Interface mutations in a minibinder for a bacterial Rieske protein

The target is a bacterial Rieske domain-containing protein, or possibly one domain of it.

Target sequence: MHRVCPLADLDEGKPFAVELADTPVVLVRQGEQVHALRDECTHAEVSLSEGELTRNGLECWLHGSCFDLRTGAPSTPPATEPVPVYAVTVIDGDVHVDVDTRTN

Starting minibinder sequence: LPAFFRKLDALVNDENISLEELSRKWKETAVEVISELEKMKKLVNKESAEKFAKLINKVRRAAFEFKADDVEELKTIIRKQRMKAFRLIEENQ

Here is the predicted structure of the unmutated complex.
């Protein structure tokens, strides 16, 4: 489990890119909850952190596929495979991510 | 609206276009898209100029750093870049 940053350092809904033990991760804060997904679109070699959070999920800028923050599941083609979603815990106001523990 | 929007629409609606021809015309039109966005970037505030700069970079990468596997994939890419350009330009009118 990696201590990443204070929760207060994450802007609401703004993708935040971090590399944890050679794993590219994108963090997305929604209130007191933080989601951690692999920072790669499953259809193309582009970073999801370069996209935008929409009401349909984290949107890839190249094709427009959206990935559900909780399940990693894509909502539209061309992406057909979910992105890995990692376990996140907020402890004493600090965000912790376990890149070895998928929640999907 | 800039004339490249009509060109992009023509490309994505051409049901008989080959991947090779679509790719070639997309790259040509993307140069025009970038040129027009650069002009607009000079006329907006700093915050908006950063949004134009980011879109310019993404259009360049989509046209010149990514190779689509088929016509429908490339059309999907073109539609996405067109939509982002439309929204950014509309937001800054």
């Amino acid at each position: 489990m990696h201590r990443v940053c204070p929760l207060a350092d994450l802007d609401e809904g703004k993708p935040f890119a971090v590399e944890l033990a050679d794993t590219p991760v994108v963090l997305v804060r929604q209130g007191e909850q933080v989601h951690a997904l692999r920072d790669e679109c499953t259809h193309a070699e582009v970073s999801l952190s370069e996209g935008e959070l929409t009401r349909n999920g984290l949107e890839c800028w190249l094709h427009g596929s959206c990935f559900d923050l909780r399940t990693g599941a894509p909502s539209t083609p061309p992406a057909t495979e979910p992105v890995p979603v990692y376990a996140v815990t907020v402890i004493d106001g600090d965000v912790h991510v376990d890149v070895d523990t998928r929640t999907n | 609206l800039p004339a490249f929007f009509r060109k992009l629409d023509a490309l994505v609606n051409d049901e008989n276009i080959s991947l090779e021809e679509l790719s070639r015309k997309w790259k040509e039109t993307a140069v025009e898209v970038i040129s027009e966005l650069e002009k607009m970037k000079k006329l907006v505030n700093k915050e908006s100029a950063e949004k134009f700069a980011k879109l310019i970079n993404k259009v360049r990468r989509a046209a010149f750093e990514f190779k689509a596997d088929d016509v429908e994939e490339l059309k999907t890419i073109i539609r996405k870049q067109r939509m982002k350009a439309f929204r950014l330009i509309e937001e800054n009118q």

All structures and binding effects described here are inferred by computation, and none has been measured.

The first variant carries R61H in the binder's helix 3, and it is predicted to bind more weakly than the starting design, which serves as the template. Binder R61 forms a salt bridge with target E50 and lies against target W61. Histidine is shorter and mostly uncharged, so it probably cannot keep that bridge, although the variant has no reliable pose in which to check.

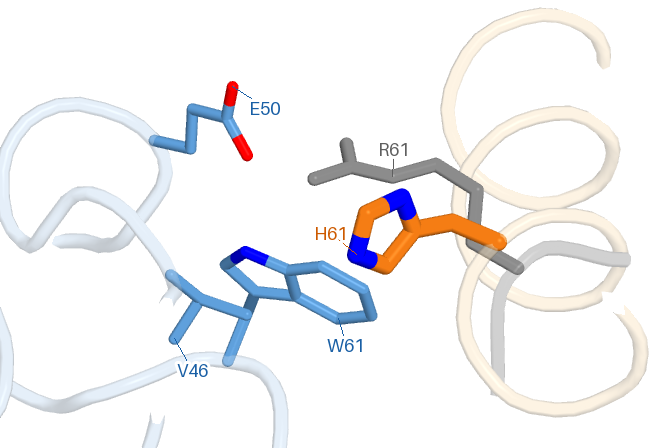
R61H beside target V46, E50 and W61, with the old side chain in gray, the new one in orange and target residues in blue. Only one of the repeated predictions is pictured each time, with dashes for its possible hydrogen bonds; the discussion ignores those that don't recur across predictions.

Combining A62D in helix 3 with K80E in helix 4 is predicted to be strongly deleterious. Binder A62 only grazes target W61 and L62, while binder K80 runs along target E59, H63 and G64 and pairs with the charge of E59. The variant cannot be placed with confidence. Repulsion from target E59 and an acid beside hydrophobic residues are both plausible costs, but their shares cannot be separated.

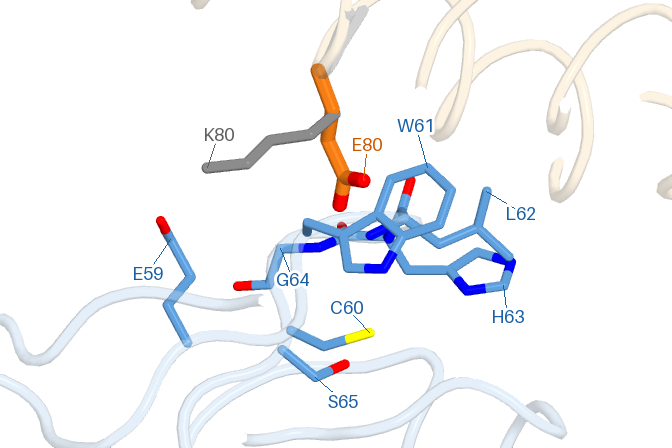
K80E, laid onto the template's pose, with target residues E59 through S65.

The helix 3 pair K58M and A62H is predicted to be deleterious. Binder K58 hydrogen bonds to the backbone of target E50 and rests on target W61. Methionine cannot donate that bond, and histidine may crowd the space that alanine occupies. With the new pose uncertain, either could be responsible.

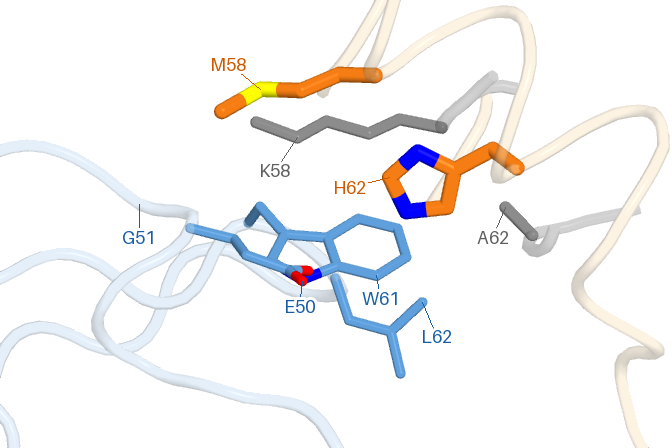
K58M and A62H near target E50, G51, W61 and L62.

A variant with K58H and Q81R is predicted to bind much more weakly. Besides changing the lysine next to target E50 and W61, it replaces a helix 4 glutamine that hydrogen bonds to the backbone of target W61 and L62. Such bonds demand precise geometry, but no dependable structure emerges, and this variant alone cannot assign the loss to either mutation.

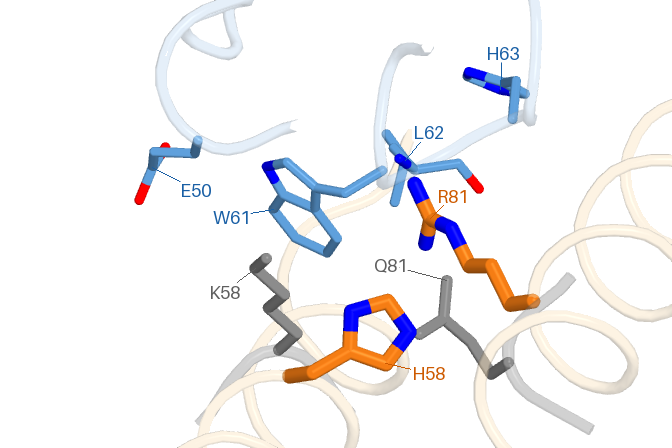
K58H and Q81R, laid onto the template's pose, with target E50, W61, L62 and H63.

I77K, in helix 4, is predicted to be strongly deleterious. Binder I77 nestles against target L62 and H63. The lysine's contacts are unresolved, but it likely trades a snug hydrophobic fit for a charge that is costly to bury.

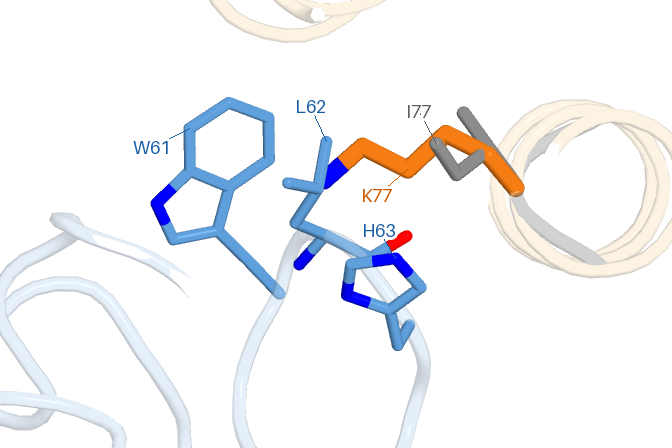
I77K, laid onto the template's pose, beside target W61, L62 and H63.

With R61K, the binder is predicted to bind more weakly. Lysine keeps the positive charge, yet the complex has no well-defined pose. Charge alone therefore seems insufficient: arginine's longer reach and flat guanidinium group may be what let it engage target E50 and W61 together.

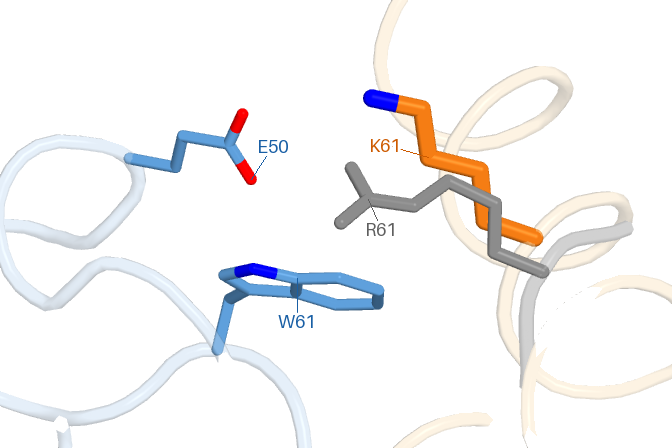
R61K with target E50 and W61.

K58H on its own is predicted to be strongly beneficial. The histidine stays against target W61 but gives up the hydrogen bond to the backbone of target E50, which binder K54 now makes. Elsewhere, binder E73 settles against target H63, and binder K84 exchanges its salt bridge with target E52 for a bond to the backbone of target W61. A compact ring may suit the tryptophan better than a flexible lysine does. The result also points to Q81R as the harmful member of the earlier pair. This variant becomes the template.

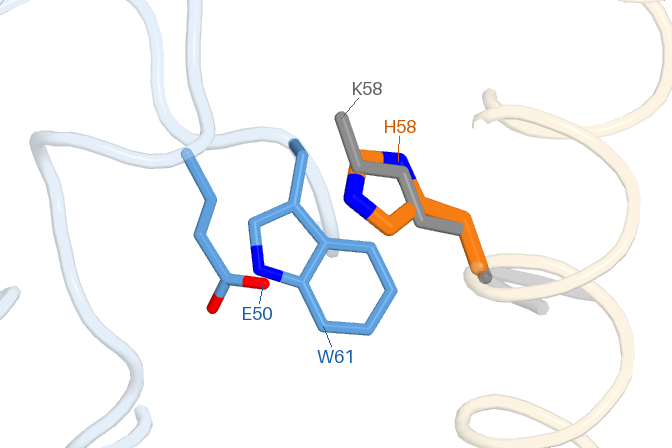
K58H with target E50 and W61.

Together, R61P and F66R are predicted to weaken binding greatly. Proline removes the side chain that pairs with target E50 and is apt to distort helix 3. Binder F66, in the following loop, covers the patch around target A44 and L62, where arginine would bring charge to a nonpolar surface. Either change could explain why no trustworthy pose is found.

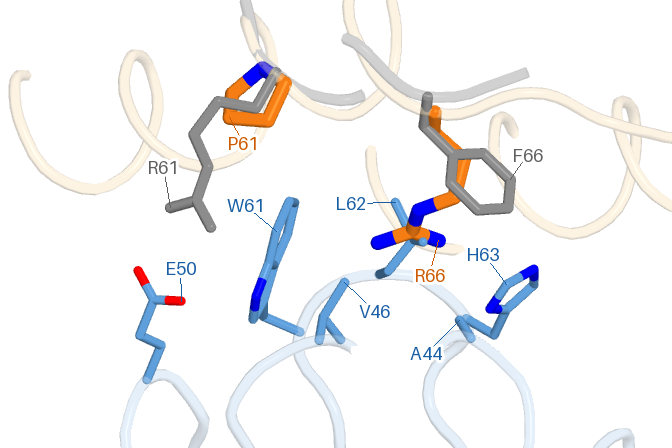
R61P and F66R, laid onto the template's pose, with target A44, V46, E50, W61, L62 and H63.

K84W, in helix 4, is predicted to be deleterious. The tryptophan leans on target E52, but the lysine's hydrogen bond to the backbone of target W61 disappears, as does the bond from binder Q81 to the backbone of target L62. Added bulk apparently does not repay these polar contacts.

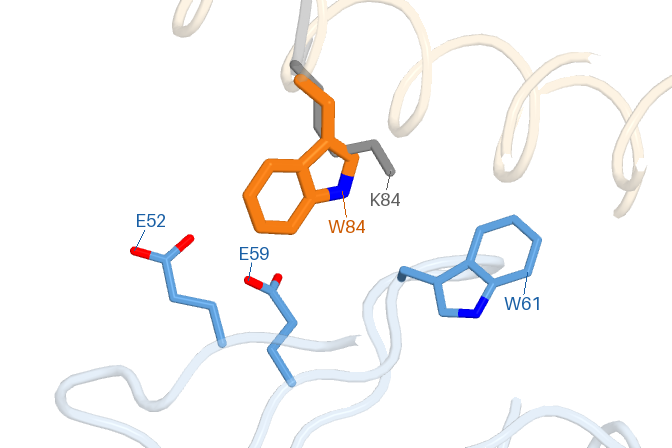
K84W beside target E52, E59 and W61.

The helix 4 mutation T76F is predicted to be neutral. Binder T76 touches target H63, whereas phenylalanine reaches target P77 and P78 instead, and binder E73 loses its packing against target H63. Aromatic rings often sit well on prolines, but here the gain and losses seem to cancel. The template keeps T76.

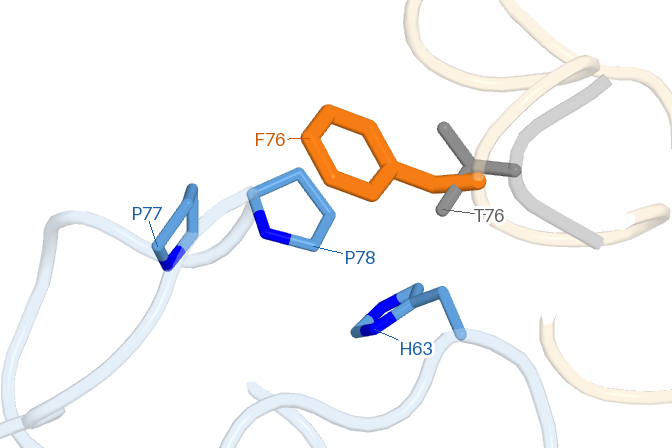
T76F with target H63, P77 and P78.

The K80F variant is predicted to bind more tightly. Phenylalanine retains the lysine's contacts with target E59, L62, H63 and G64 and adds target W61. It cannot form the salt bridge to target E59, but binder K84 now pairs with both E52 and E59 of the target, releasing the backbone of target W61. Binder E73 also eases away from target H63. The ring plausibly fills this surface better while a nearby lysine takes over the charge pairing. K80F joins K58H in the template.

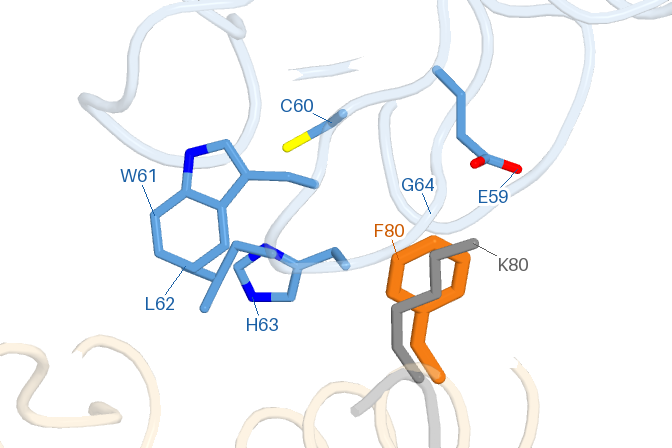
K80F with target residues E59 through G64.

R61N is predicted to be deleterious. Asparagine still touches target W61, but the salt bridge to target E50 is gone, along with the one between binder K84 and target E52. As with histidine and lysine at this position, the likely lesson is that arginine's reach, shape and charge matter together.

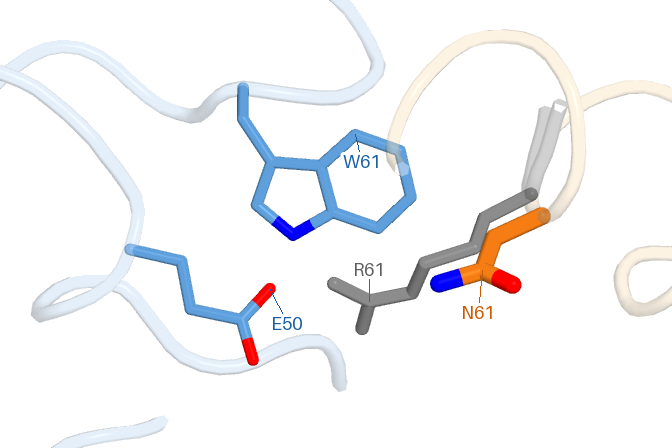
R61N with target E50 and W61.

Pairing H58S with T76F gives a variant predicted to bind more weakly. Serine scarcely reaches target W61, where the histidine ring lay, while phenylalanine extends the contact at binder position 76 from target P78 to P77 as well. Binder K84 trades its salt bridges for the backbone of target W61, and binder K54 pairs with target E52. Because T76F was neutral earlier, H58S is the likelier cause, although that comparison used a different template.

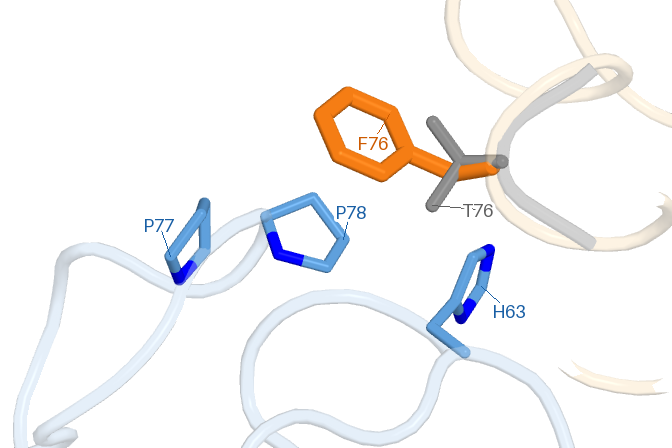
T76F beside target H63, P77 and P78.

The loop mutations F66Y and D69K are together predicted to be neutral. Tyrosine keeps the ring's contacts with target A44 and L62 and adds target H63, against which binder E73 also packs again. Binder position 69 makes no lasting contact as either aspartate or lysine. The template stays as it is.

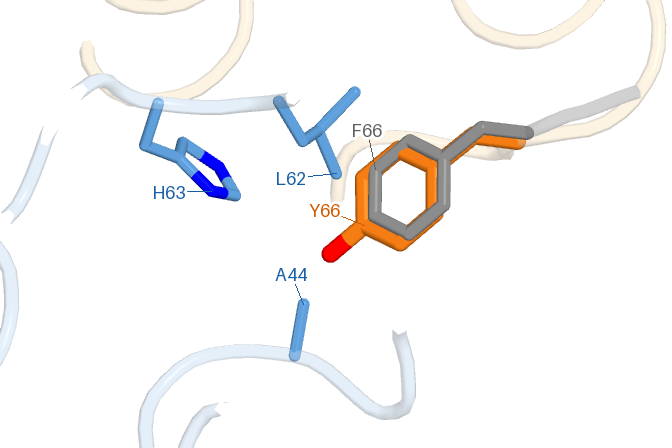
F66Y with target A44, L62 and H63.

F66Y alone leaves predicted binding about the same. The contacts shift just as they do in the double mutant, which suggests that the ring does the work and the hydroxyl is merely tolerated. Comparing the two variants also implies that D69K contributes little in that setting. F66 is retained.

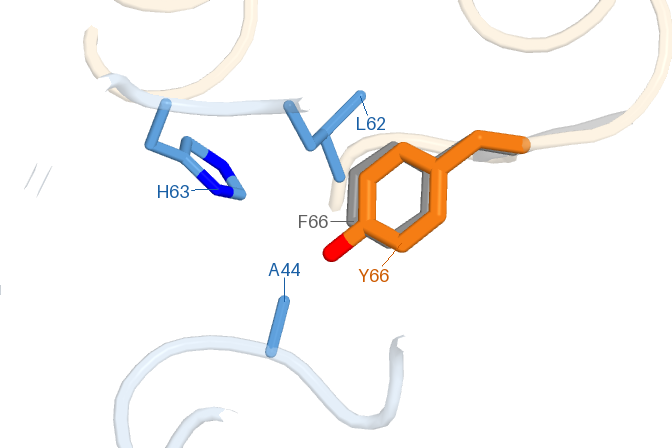
F66Y beside target A44, L62 and H63.

D69K combined with E73D, in helix 4, is predicted to be beneficial. Binder E73 lies against target H43 and hydrogen bonds to target H63. The shorter aspartate keeps that bond and rests against H63 itself. Binder K69 only brushes target H43, and binder H58 gains a hydrogen bond to the backbone of target E50. A shorter acid may hold the target histidine with less conformational freedom to lose, though this variant does not isolate E73D. Both mutations enter the template.

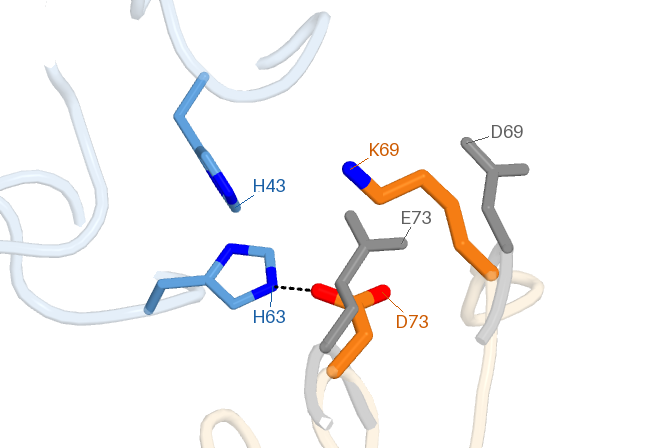
E73D and D69K with target H43 and H63.

A variant carrying R60K, in helix 3, and D73E is predicted to bind more weakly. Binder position 60 has no persistent target contact before or after. The restored glutamate keeps its bond to target H63 but shifts its packing back to target H43, and binder K54 and H58 lose their bonds to the backbone of target G51 and E50, respectively. This fits a preference for aspartate at position 73, although an indirect effect of R60K cannot be excluded. Neither mutation is kept.

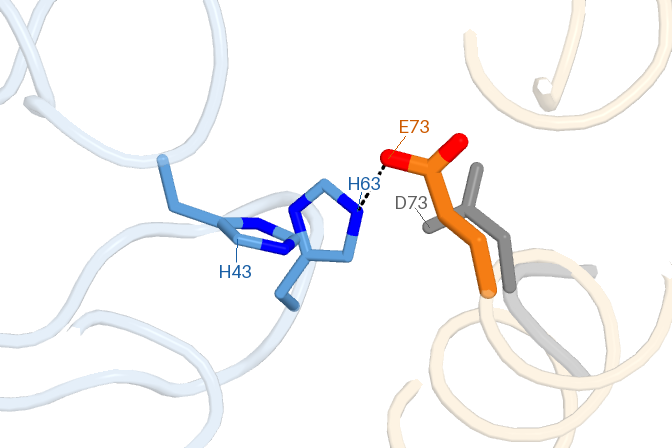
D73E with target H43 and H63.

The best design of the series carries K58H, D69K, E73D and K80F, and it is predicted to bind much more tightly than the starting design, with a confidently modelled interface.

Final sequence: LPAFFRKLDALVNDENISLEELSRKWKETAVEVISELEKMKKLVNKESAEKFAKLINHVRRAAFEFKAKDVEDLKTIIRFQRMKAFRLIEENQ

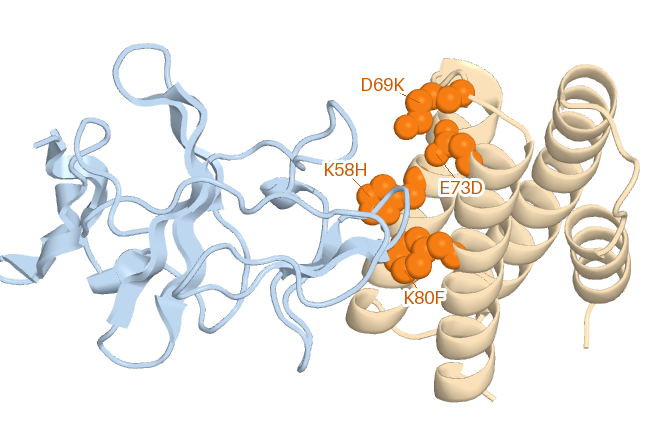
The whole final complex, with the target in pale blue, the binder in pale orange and the side chains that differ from the start as orange spheres.

The predictions favor a binder that covers the target's W61, L62 and H63 loop with rings and hydrophobic side chains. On the binder, that means histidine at 58 against the target tryptophan, phenylalanine at 80 along the target's E59 to G64 stretch, isoleucine at 77, and either phenylalanine or tyrosine at 66. Position 76 is permissive enough to accept threonine or phenylalanine.

Around this core, they favor polar side chains of well-matched length. Binder R61 pairs with target E50, and binder K84 with target E52 and E59. Binder Q81 hydrogen bonds to the backbone of target W61 and L62, binder K54 and H58 to the backbone of target G51 and E50, and an acid at 73, probably best as aspartate, to target H63.

The predictions argue against replacing binder R61, even with lysine, and against lysine at 77, arginine at 81 or tryptophan at 84. Less certainly, because these mutations appear only in pairs, they also disfavor serine or methionine at 58, aspartate or histidine at 62, arginine at 66 and glutamate at 80.